Designing a minibinder against a Nocardia alpha/beta hydrolase

The target is an alpha/beta hydrolase fold domain-containing protein from Nocardia. Its binding site is a largely hydrophobic helical surface, dotted with arginines and bordered by loops. The binder is a 70-residue protein with two helices.

Target sequence: MRSRASRRSRTLRAVAAATIQPIAAAAPVEERTLPVARRIVDQVMCSVAPVLDGTTVERIRDGVDGELVCAELVRAANVGDPSAAILYVHGGGFVAGSARGYRGFASRLSMATRLPVLVVDYRLAPEYPSPAAQMDVVAAHQWLLNRGYDPDRVIISGDSAGGFLATDFALTNARIGALAPLGMVLFSPMADLRLGLASAAQRRSRDAFLSHALSAKAIRHFTAHPAELRIEPGLALPPTLIQYGGAEFFAPDAVALAERLHAAGAYCELQEWPDQTHVFQMMPALVPEARFAFGAVGRFTDAVLASAEASAS

Starting binder: MTLEELEEDVLRVARLFAKLERQKESTVEEVSKKVGIPKEEAEEAYDVTVEGYRVYFGQILERQKREVEE

A model of the two together, with the target as the first chain:
């Protein structure tokens, strides 16, 4: 039997449930007021993931092949001068998120992997619908190559909508016959922008904030033609790690993406984190499991780096 | 998870919302001016968005509370 504090908690939960659905469905994605939501998203992210001590941030605003690259290069204190780097594509439903908001997350990814992390400040919908974000990811990748990183020494990484964009980059790269990235690391990736996979499993989701209605509104700003990621056999795809929360709305997307990678012959490690919510790694100040999740990423990237270095010898 | 760890998380969430409240007026003014919408409209969007996060983090803290009580 729960304590007297549990009665107060149930009352608070009941009040919150009565108010959440209409509010959450209305506010974060309307074009006129979306800039307000973007500011709050960034402030929330900075608060739940403070930048690690000793981290350096280089702000990038450079022209590459006629495109403007806006990004931040984040280096944790333990990063020397490695021959590899992470290209990070942030989440936020294609309509929110920024390199600035992701500094704390990126500092932890950088610390765990001992690699610099380039976080793309890609153009957001609805101001810049598809394919603006995709073009910005390509340009940021080229920026890393121009800085001296070989294509097979770049790890592509992203969360949520950024996981969709990161995977799309790897697929497009493989289809044109370009050299595969060193690896791919995805956090709670979206895989089906039609929301068919997530909607079919919605009854089991405990992710009340991130829902079909909210996601559909955000996706409509990004593209009039939502699609799912399809992976044909024979593509040269990088070894991939996918982490997802067992309780999140997009758990079915992560599972399906891993299955599609395996069916196409690509290596994919799928890690379920039971009872965790969407991109719980963004909240290391609140979710102690985030530290262990970053540790698993570090071990994965150590393995792909060691394999690449052994081959080069 | 310990009771002390839960209490620290509750305080951290409380500090987040206190910070959002302190920054509300300047954020609303800046966005209203930059986007060209009435301050009242920007303020309503601010309040609704913050309330969404209040519910979201409340659910996270409630799950943690159940774990401590178990």
């Amino acid at each position: 039997m729960r304590s007297r504090a549990s009665r107060r908690s149930r009352t608070l939960r009941a009040v919150a449930a009565a108010t959440i659905q209409p509010i959450a469905a209305a506010a974060p994605v309307e074009e006129r007021t979306l800039p307000v939501a973007r500011r709050i998203v960034d402030q929330v992210m900075c608060s739940v993931a403070p930048v690690l001590d000793g981290t350096t941030v280089e702000r990038i605003r450079d022209g590459v092949d006629g495109e403007l690259v806006c990004a931040e290069l984040v280096r944790a204190a333990n990063v020397g001068d490695p021959s590899a780097a992470i290209l990070y594509v942030h989440g936020g439903g294609f309509v929110a998120g920024s390199a600035r908001g992701y500094r704390g997350f990126a500092s932890r990814l950088s610390m765990a992997t001992r690699l610099p992390v380039l976080v793309v400040d890609y153009r957001l919908a609805p101001e810049y619908p598809s394919p603006a974000a995709q073009m910005d990811v390509v340009a940021a990748h080229q920026w890393l190559l121009n800085r001296g990183y070989d294509p097979d020494r770049v790890i592509i990484s992203g969360d949520s909508a950024g996981g969709f964009l990161a995977t799309d980059f790897a697929l497009t790269n493989a289809r044109i016959g370009a050299l595969a990235p060193l690896g791919m690391v995805l956090f709670s990736p979206m895989a089906d922008l039609r929301l068919g996979l997530a909607s079919a499993a919605q009854r089991r989701s405990r992710d009340a904030f991130l829902s079909h209605a909210l996601s559909a509104k955000a996706i409509r700003h990004f593209t009039a033609h939502p699609a799912e990621l399809r992976i044909e056999p024979g593509l040269a795809l990088p070894p991939t790690l996918i982490q997802y929360g067992g309780a999140e709305f997009f758990a079915p997307d992560a599972v399906a993406l891993a299955e599609r990678l395996h069916a196409a012959g690509a290596y994919c490690e799928l890690q379920e984190w039971p009872d965790q919510t969407h991109v719980f790694q963004m909240m290391p100040a609140l979710v102690p499991e985030a530290r262990f999740a970053f540790g698993a990423v570090g071990r994965f990237t150590d393995a792909v780096l060691a394999s690449a270095e052994a081959s080069a010898s | 998870m310990t009771l002390e760890e839960l209490e620290e998380d509750v305080l951290r969430v409380a500090r987040l919302f206190a910070k959002l409240e302190r920054q509300k007026e300047s954020t609303v003014e800046e966005v209203s001016k930059k986007v060209g919408i009435p301050k009242e409209e920007a303020e309503e969007a601010y309040d609704v968005t913050v309330e969404g996060y209040r519910v979201y983090f409340g659910q996270i803290l409630e799950r943690q509370k159940r774990e401590v009580e178990e």

All structures and changes in binding described here are computed, not measured. Each mutant is made from, and compared with, the working design, meaning the best so far. Substitutions always refer to the binder.

E30Y is predicted to destabilize the complex severely. Glu30, in binder helix 1, forms a salt bridge with target Arg39. Tyrosine cannot supply that negative charge, and the mutant has no reliable binding pose, so the starting design is retained.

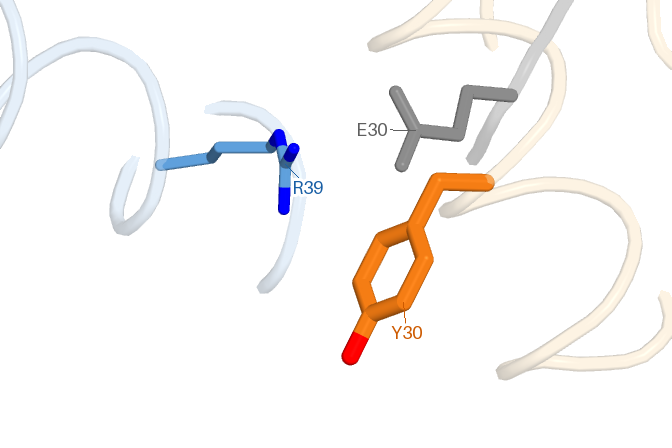
E30Y beside target Arg39, with the old side chain gray, the new one orange and target residues blue. Throughout, dashed lines are the polar contacts of just the one model drawn; only those that persist from model to model count as bonds in the text.

E30S also gives a large predicted loss. Serine is small and polar, yet it too leaves the binder without a dependable pose. Since large and small replacements fare alike, the missing salt bridge to target Arg39 is a likelier cause than crowding.

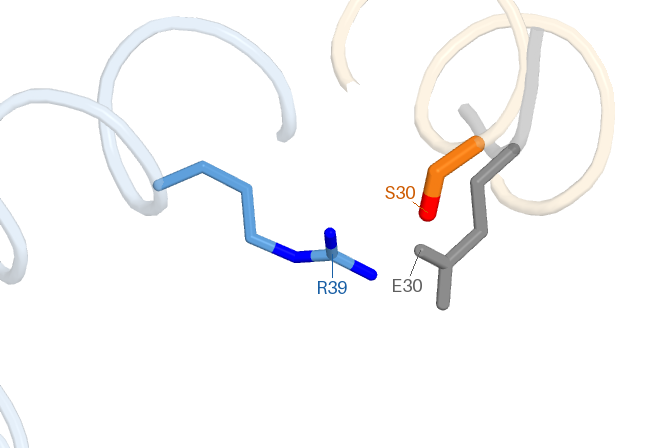
E30S near target Arg39, overlaid on the earlier pose.

V48G is expected to reduce affinity sharply. Binder Val48, in helix 2, has no consistent target contact, so the contacts do not explain why the pose becomes uncertain. Glycine favors flexible backbones and may weaken the helix itself.

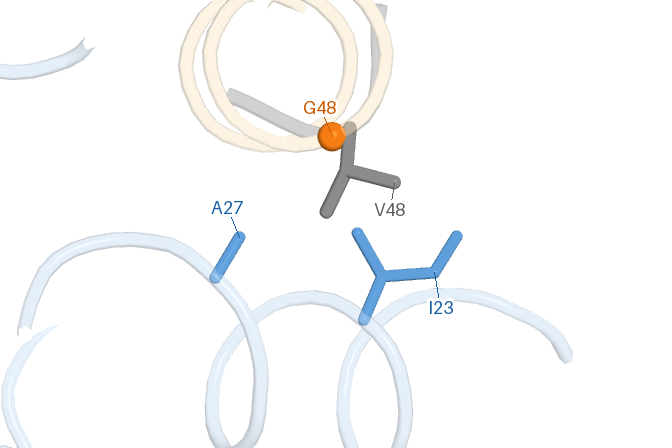
V48G with target Ile23 and Ala27, overlaid on the earlier pose.

Q23N+Y56Q is computed to be highly unfavorable. Gln23, in binder helix 1, hydrogen-bonds to target Gln43, while Tyr56, in helix 2, grazes target Thr277 and Met283. Asparagine shortens the reach of the first, and glutamine removes the ring of the second. No convincing pose emerges, and either change could be responsible.

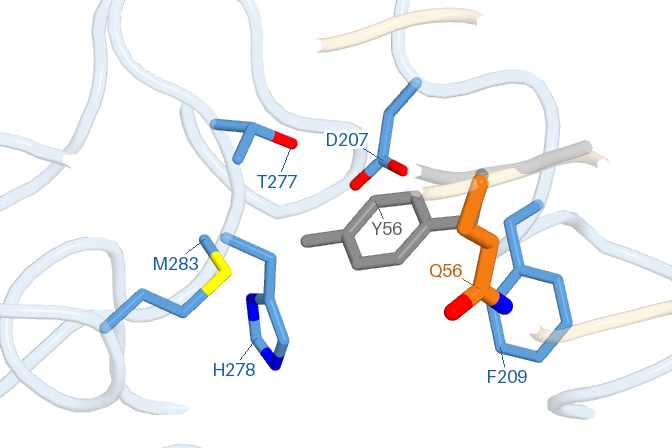
Y56Q near target Phe209, Thr277 and Met283, overlaid on the earlier pose.

T27D is predicted to strengthen binding. Thr27, in binder helix 1, rests against target Arg39. Aspartate keeps that contact and adds a salt bridge, and binder Val31 now meets the arginine too. A second carboxylate beside this positive charge plausibly explains the gain, and the mutant becomes the working design.

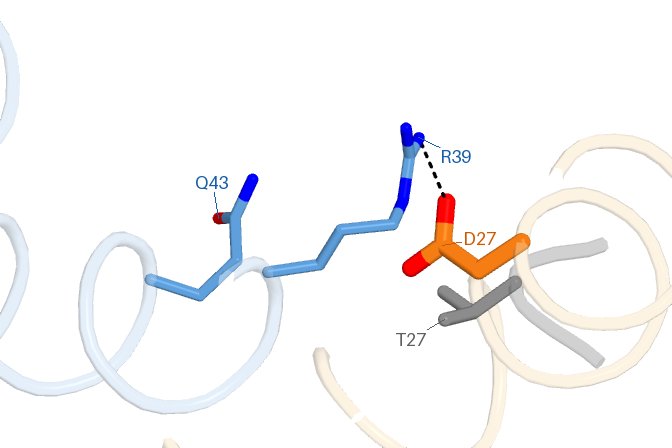
T27D with target Arg39 and Gln43.

V55K leaves predicted affinity about the same. Val55, in binder helix 2, lies against target Ala16 and Ile20. With lysine the pose shifts: the new side chain meets target Ile23, and binder Val31 reaches target Pro35. The new contacts may simply offset the old, and valine stays.

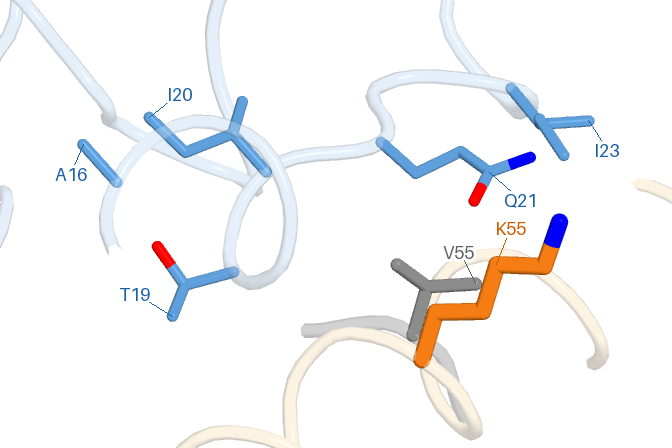
V55K with target Ala16, Ile20 and Ile23.

D9N is expected to enhance affinity. Asp9, in binder helix 1, sits against target Leu286. Asparagine preserves this packing and adds a hydrogen bond to the leucine's backbone, while binder Met1 gains contact with target Pro288. A neutral amide, which can donate a hydrogen bond, probably suits this nonpolar loop better than a carboxylate. Asn9 is carried forward.

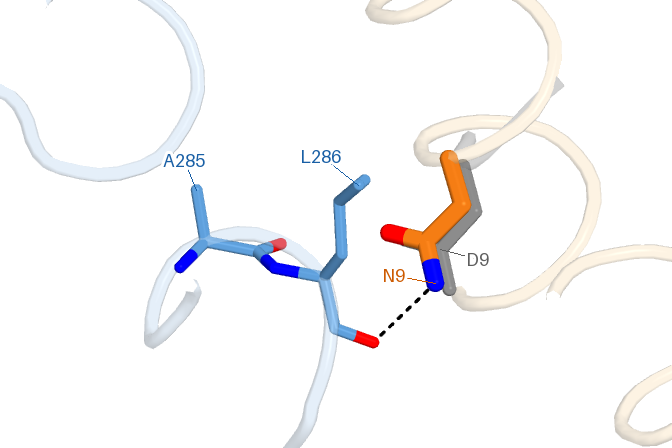
D9N with target Ala285 and Leu286.

R12M is computed to be roughly neutral. Arg12, in binder helix 1, contacts target Ala285 and Leu286, whereas methionine contacts target Val48 and Leu286. Both side chains are long and flexible, which suggests that packing matters more here than charge. The working design keeps arginine.

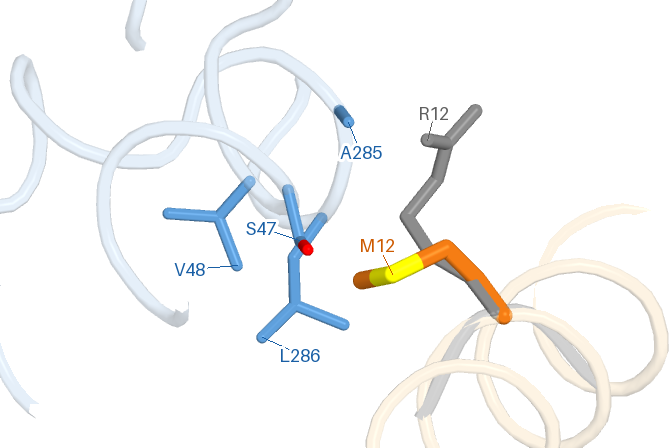
R12M with target Val48, Ala285 and Leu286, the old binder overlaid on the new pose.

E8R+Y53F is predicted to stabilize the complex. Position 8, in binder helix 1, has no lasting target contact as either residue. In helix 2, Tyr53 lies on target Ile40 and Val44, and phenylalanine adds target Val41. Losing the hydroxyl may let the ring settle into this hydrophobic patch, although an effect of Arg8 cannot be excluded. Both substitutions join the working design.

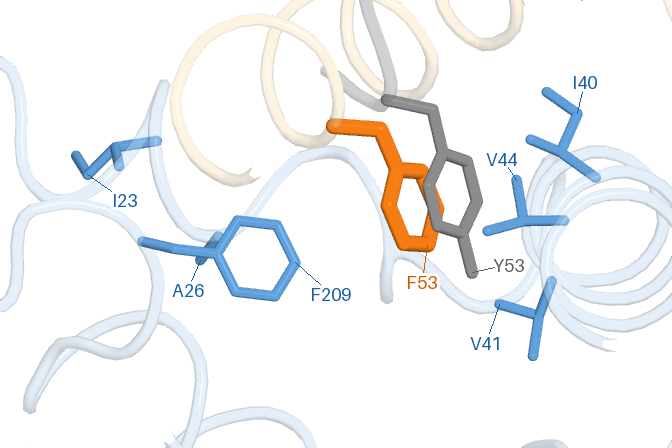
Y53F among target Ile40, Val41 and Val44.

L20V+T49I is predicted to weaken binding. Leu20, in binder helix 1, covers target Ile40 and Gln43, but the shorter valine only brushes Gln43. In helix 2, isoleucine keeps the contacts of Thr49 with target Ala37 and Ile40 and adds Ala27, Pro28 and Val36. Binder Val31 also gains target Pro35. The packing lost at position 20 may outweigh these additions, and the pair is discarded.

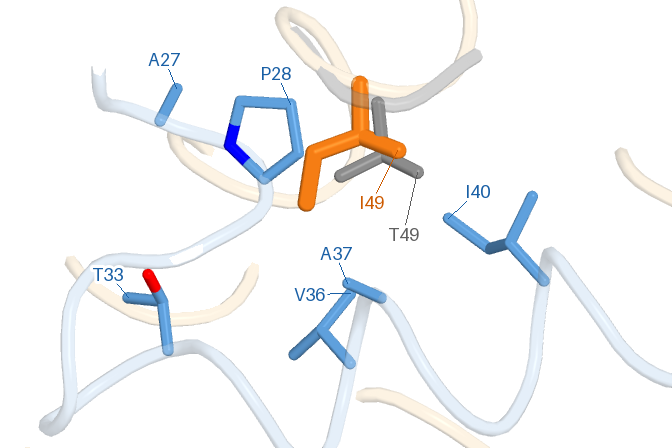
T49I with target Ala27, Pro28, Val36, Ala37 and Ile40.

A42L+T49I yields a predicted gain. Ala42, in binder helix 2, scarcely reaches target Val36, whereas leucine packs against both Thr33 and Val36. Ile49 again extends to target Ala27 and Pro28. Binder Val31 gains contact with target Pro35 as binder Val35 loses it, and binder Glu67 no longer lies near the like charge of target Glu289.

Larger hydrophobic side chains seem to fill this surface better, though neither substitution is tested alone. The result also points to L20V as the likely liability in the previous mutant. Leu42 and Ile49 are both adopted.

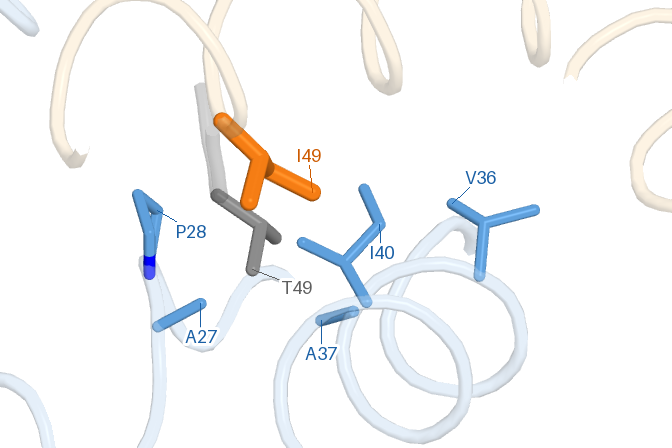
T49I with target Ala27, Pro28, Ala37 and Ile40.

R63F is expected to reduce affinity greatly. Neither Arg63, in binder helix 2, nor its replacement holds a steady contact with the target, yet the binder adopts a different pose. Local contacts do not account for this, although an exposed aromatic ring might encourage another way of docking. Arginine is retained.

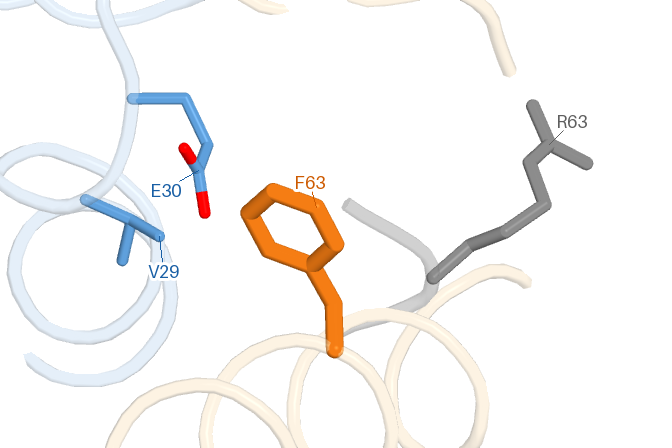
R63F with target Val29 and Glu30, the old binder overlaid on the new pose.

K19E+E30W is predicted to weaken binding drastically. In binder helix 1, Lys19 lightly touches target Gln43, and Glu30 packs and pairs with target Arg39. The mutant reverses one charge, replaces the other with a bulky ring and has no trustworthy pose. The two effects cannot be separated, and neither substitution is kept.

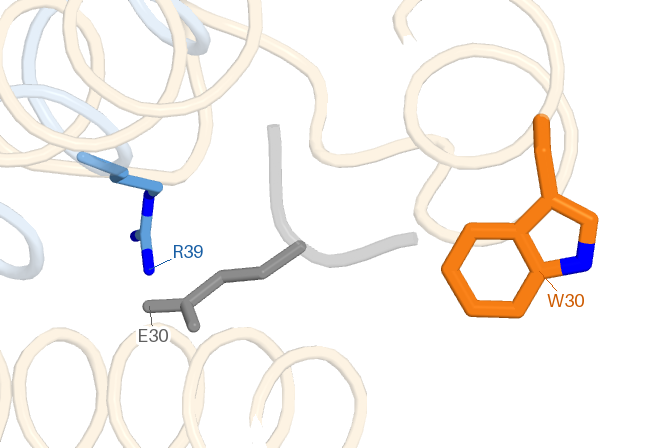
E30W near target Arg39, overlaid on the earlier pose.

E30L+V31A makes little difference to predicted binding. In binder helix 1, Leu30 loses the contact with target Arg39. Val31 packs against target Pro35, Val36 and Arg39, while alanine merely skims the first two, and binder Leu42 loses target Val36.

The lost contacts do not explain this tolerance, but Glu30 is evidently not always essential. Binder Asp27, absent when E30Y and E30S were tried, may satisfy the arginine. If so, the loss with K19E+E30W would reflect tryptophan's bulk or the change at position 19. The working design is unchanged.

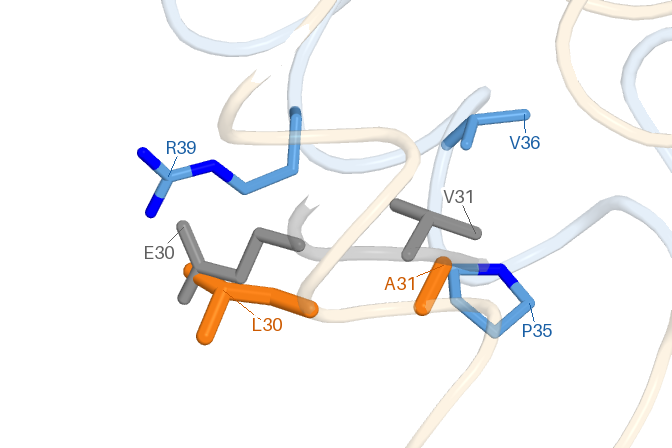
E30L+V31A with target Pro35, Val36 and Arg39.

E41K+L42W is computed to be strongly unfavorable. In binder helix 2, Glu41 forms a salt bridge with target Arg32, and Leu42 fits against target Thr33 and Val36. Lysine may repel the arginine, and tryptophan may be too large for its place. Either could explain the lack of a credible pose, and the pair is rejected.

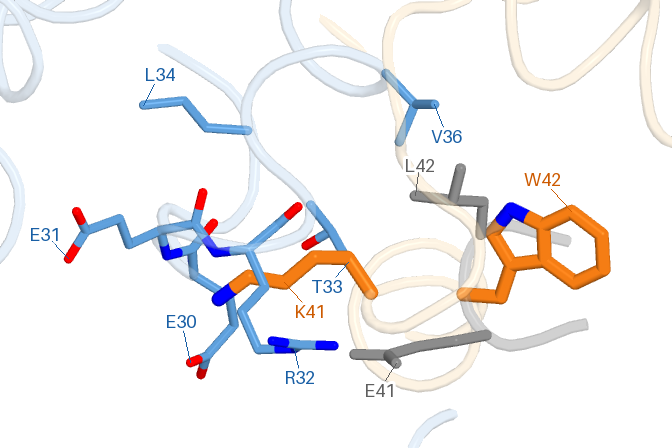
E41K+L42W near target Arg32, Thr33 and Val36, overlaid on the earlier pose.

The best design overall is therefore E8R+D9N+T27D+A42L+T49I+Y53F. It is predicted to bind far more strongly than the starting design, with a confidently modelled interface.

Final binder: MTLEELERNVLRVARLFAKLERQKESDVEEVSKKVGIPKEELEEAYDVIVEGFRVYFGQILERQKREVEE

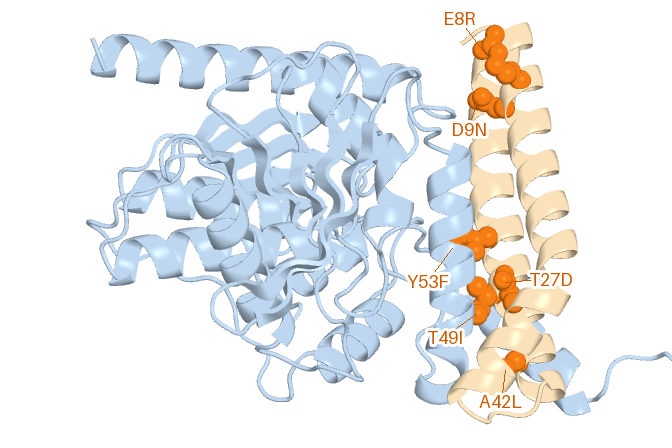
The final complex, with the target pale blue, the binder pale orange and the substituted side chains as orange spheres.

Against this target, the predictions favor a hydrophobic center flanked by polar partners. Binder Leu16, Leu20, Leu42, Tyr46, Ile49, Phe53 and Phe57 cover the target helix from Thr33 to Val48, where substantial aliphatic or aromatic side chains appear to fit best. Target Arg39 calls for nearby acids, supplied by binder Asp27 and Glu30, and target Arg32 pairs with binder Glu41. At the target's Leu286 loop, neutral amides at binder positions 9 and 64 hydrogen-bond to the backbone. Binder positions 12 and 55 allow some variation.

The predictions argue against leaving target Arg39 without an acidic partner, and against glycine at binder position 48 or phenylalanine at 63. With less certainty, because these changes came in pairs, they also disfavor shortening binder Leu20 or Gln23, removing the ring at 56, reversing the charge at 19 or 41, and placing tryptophan at 30 or 42.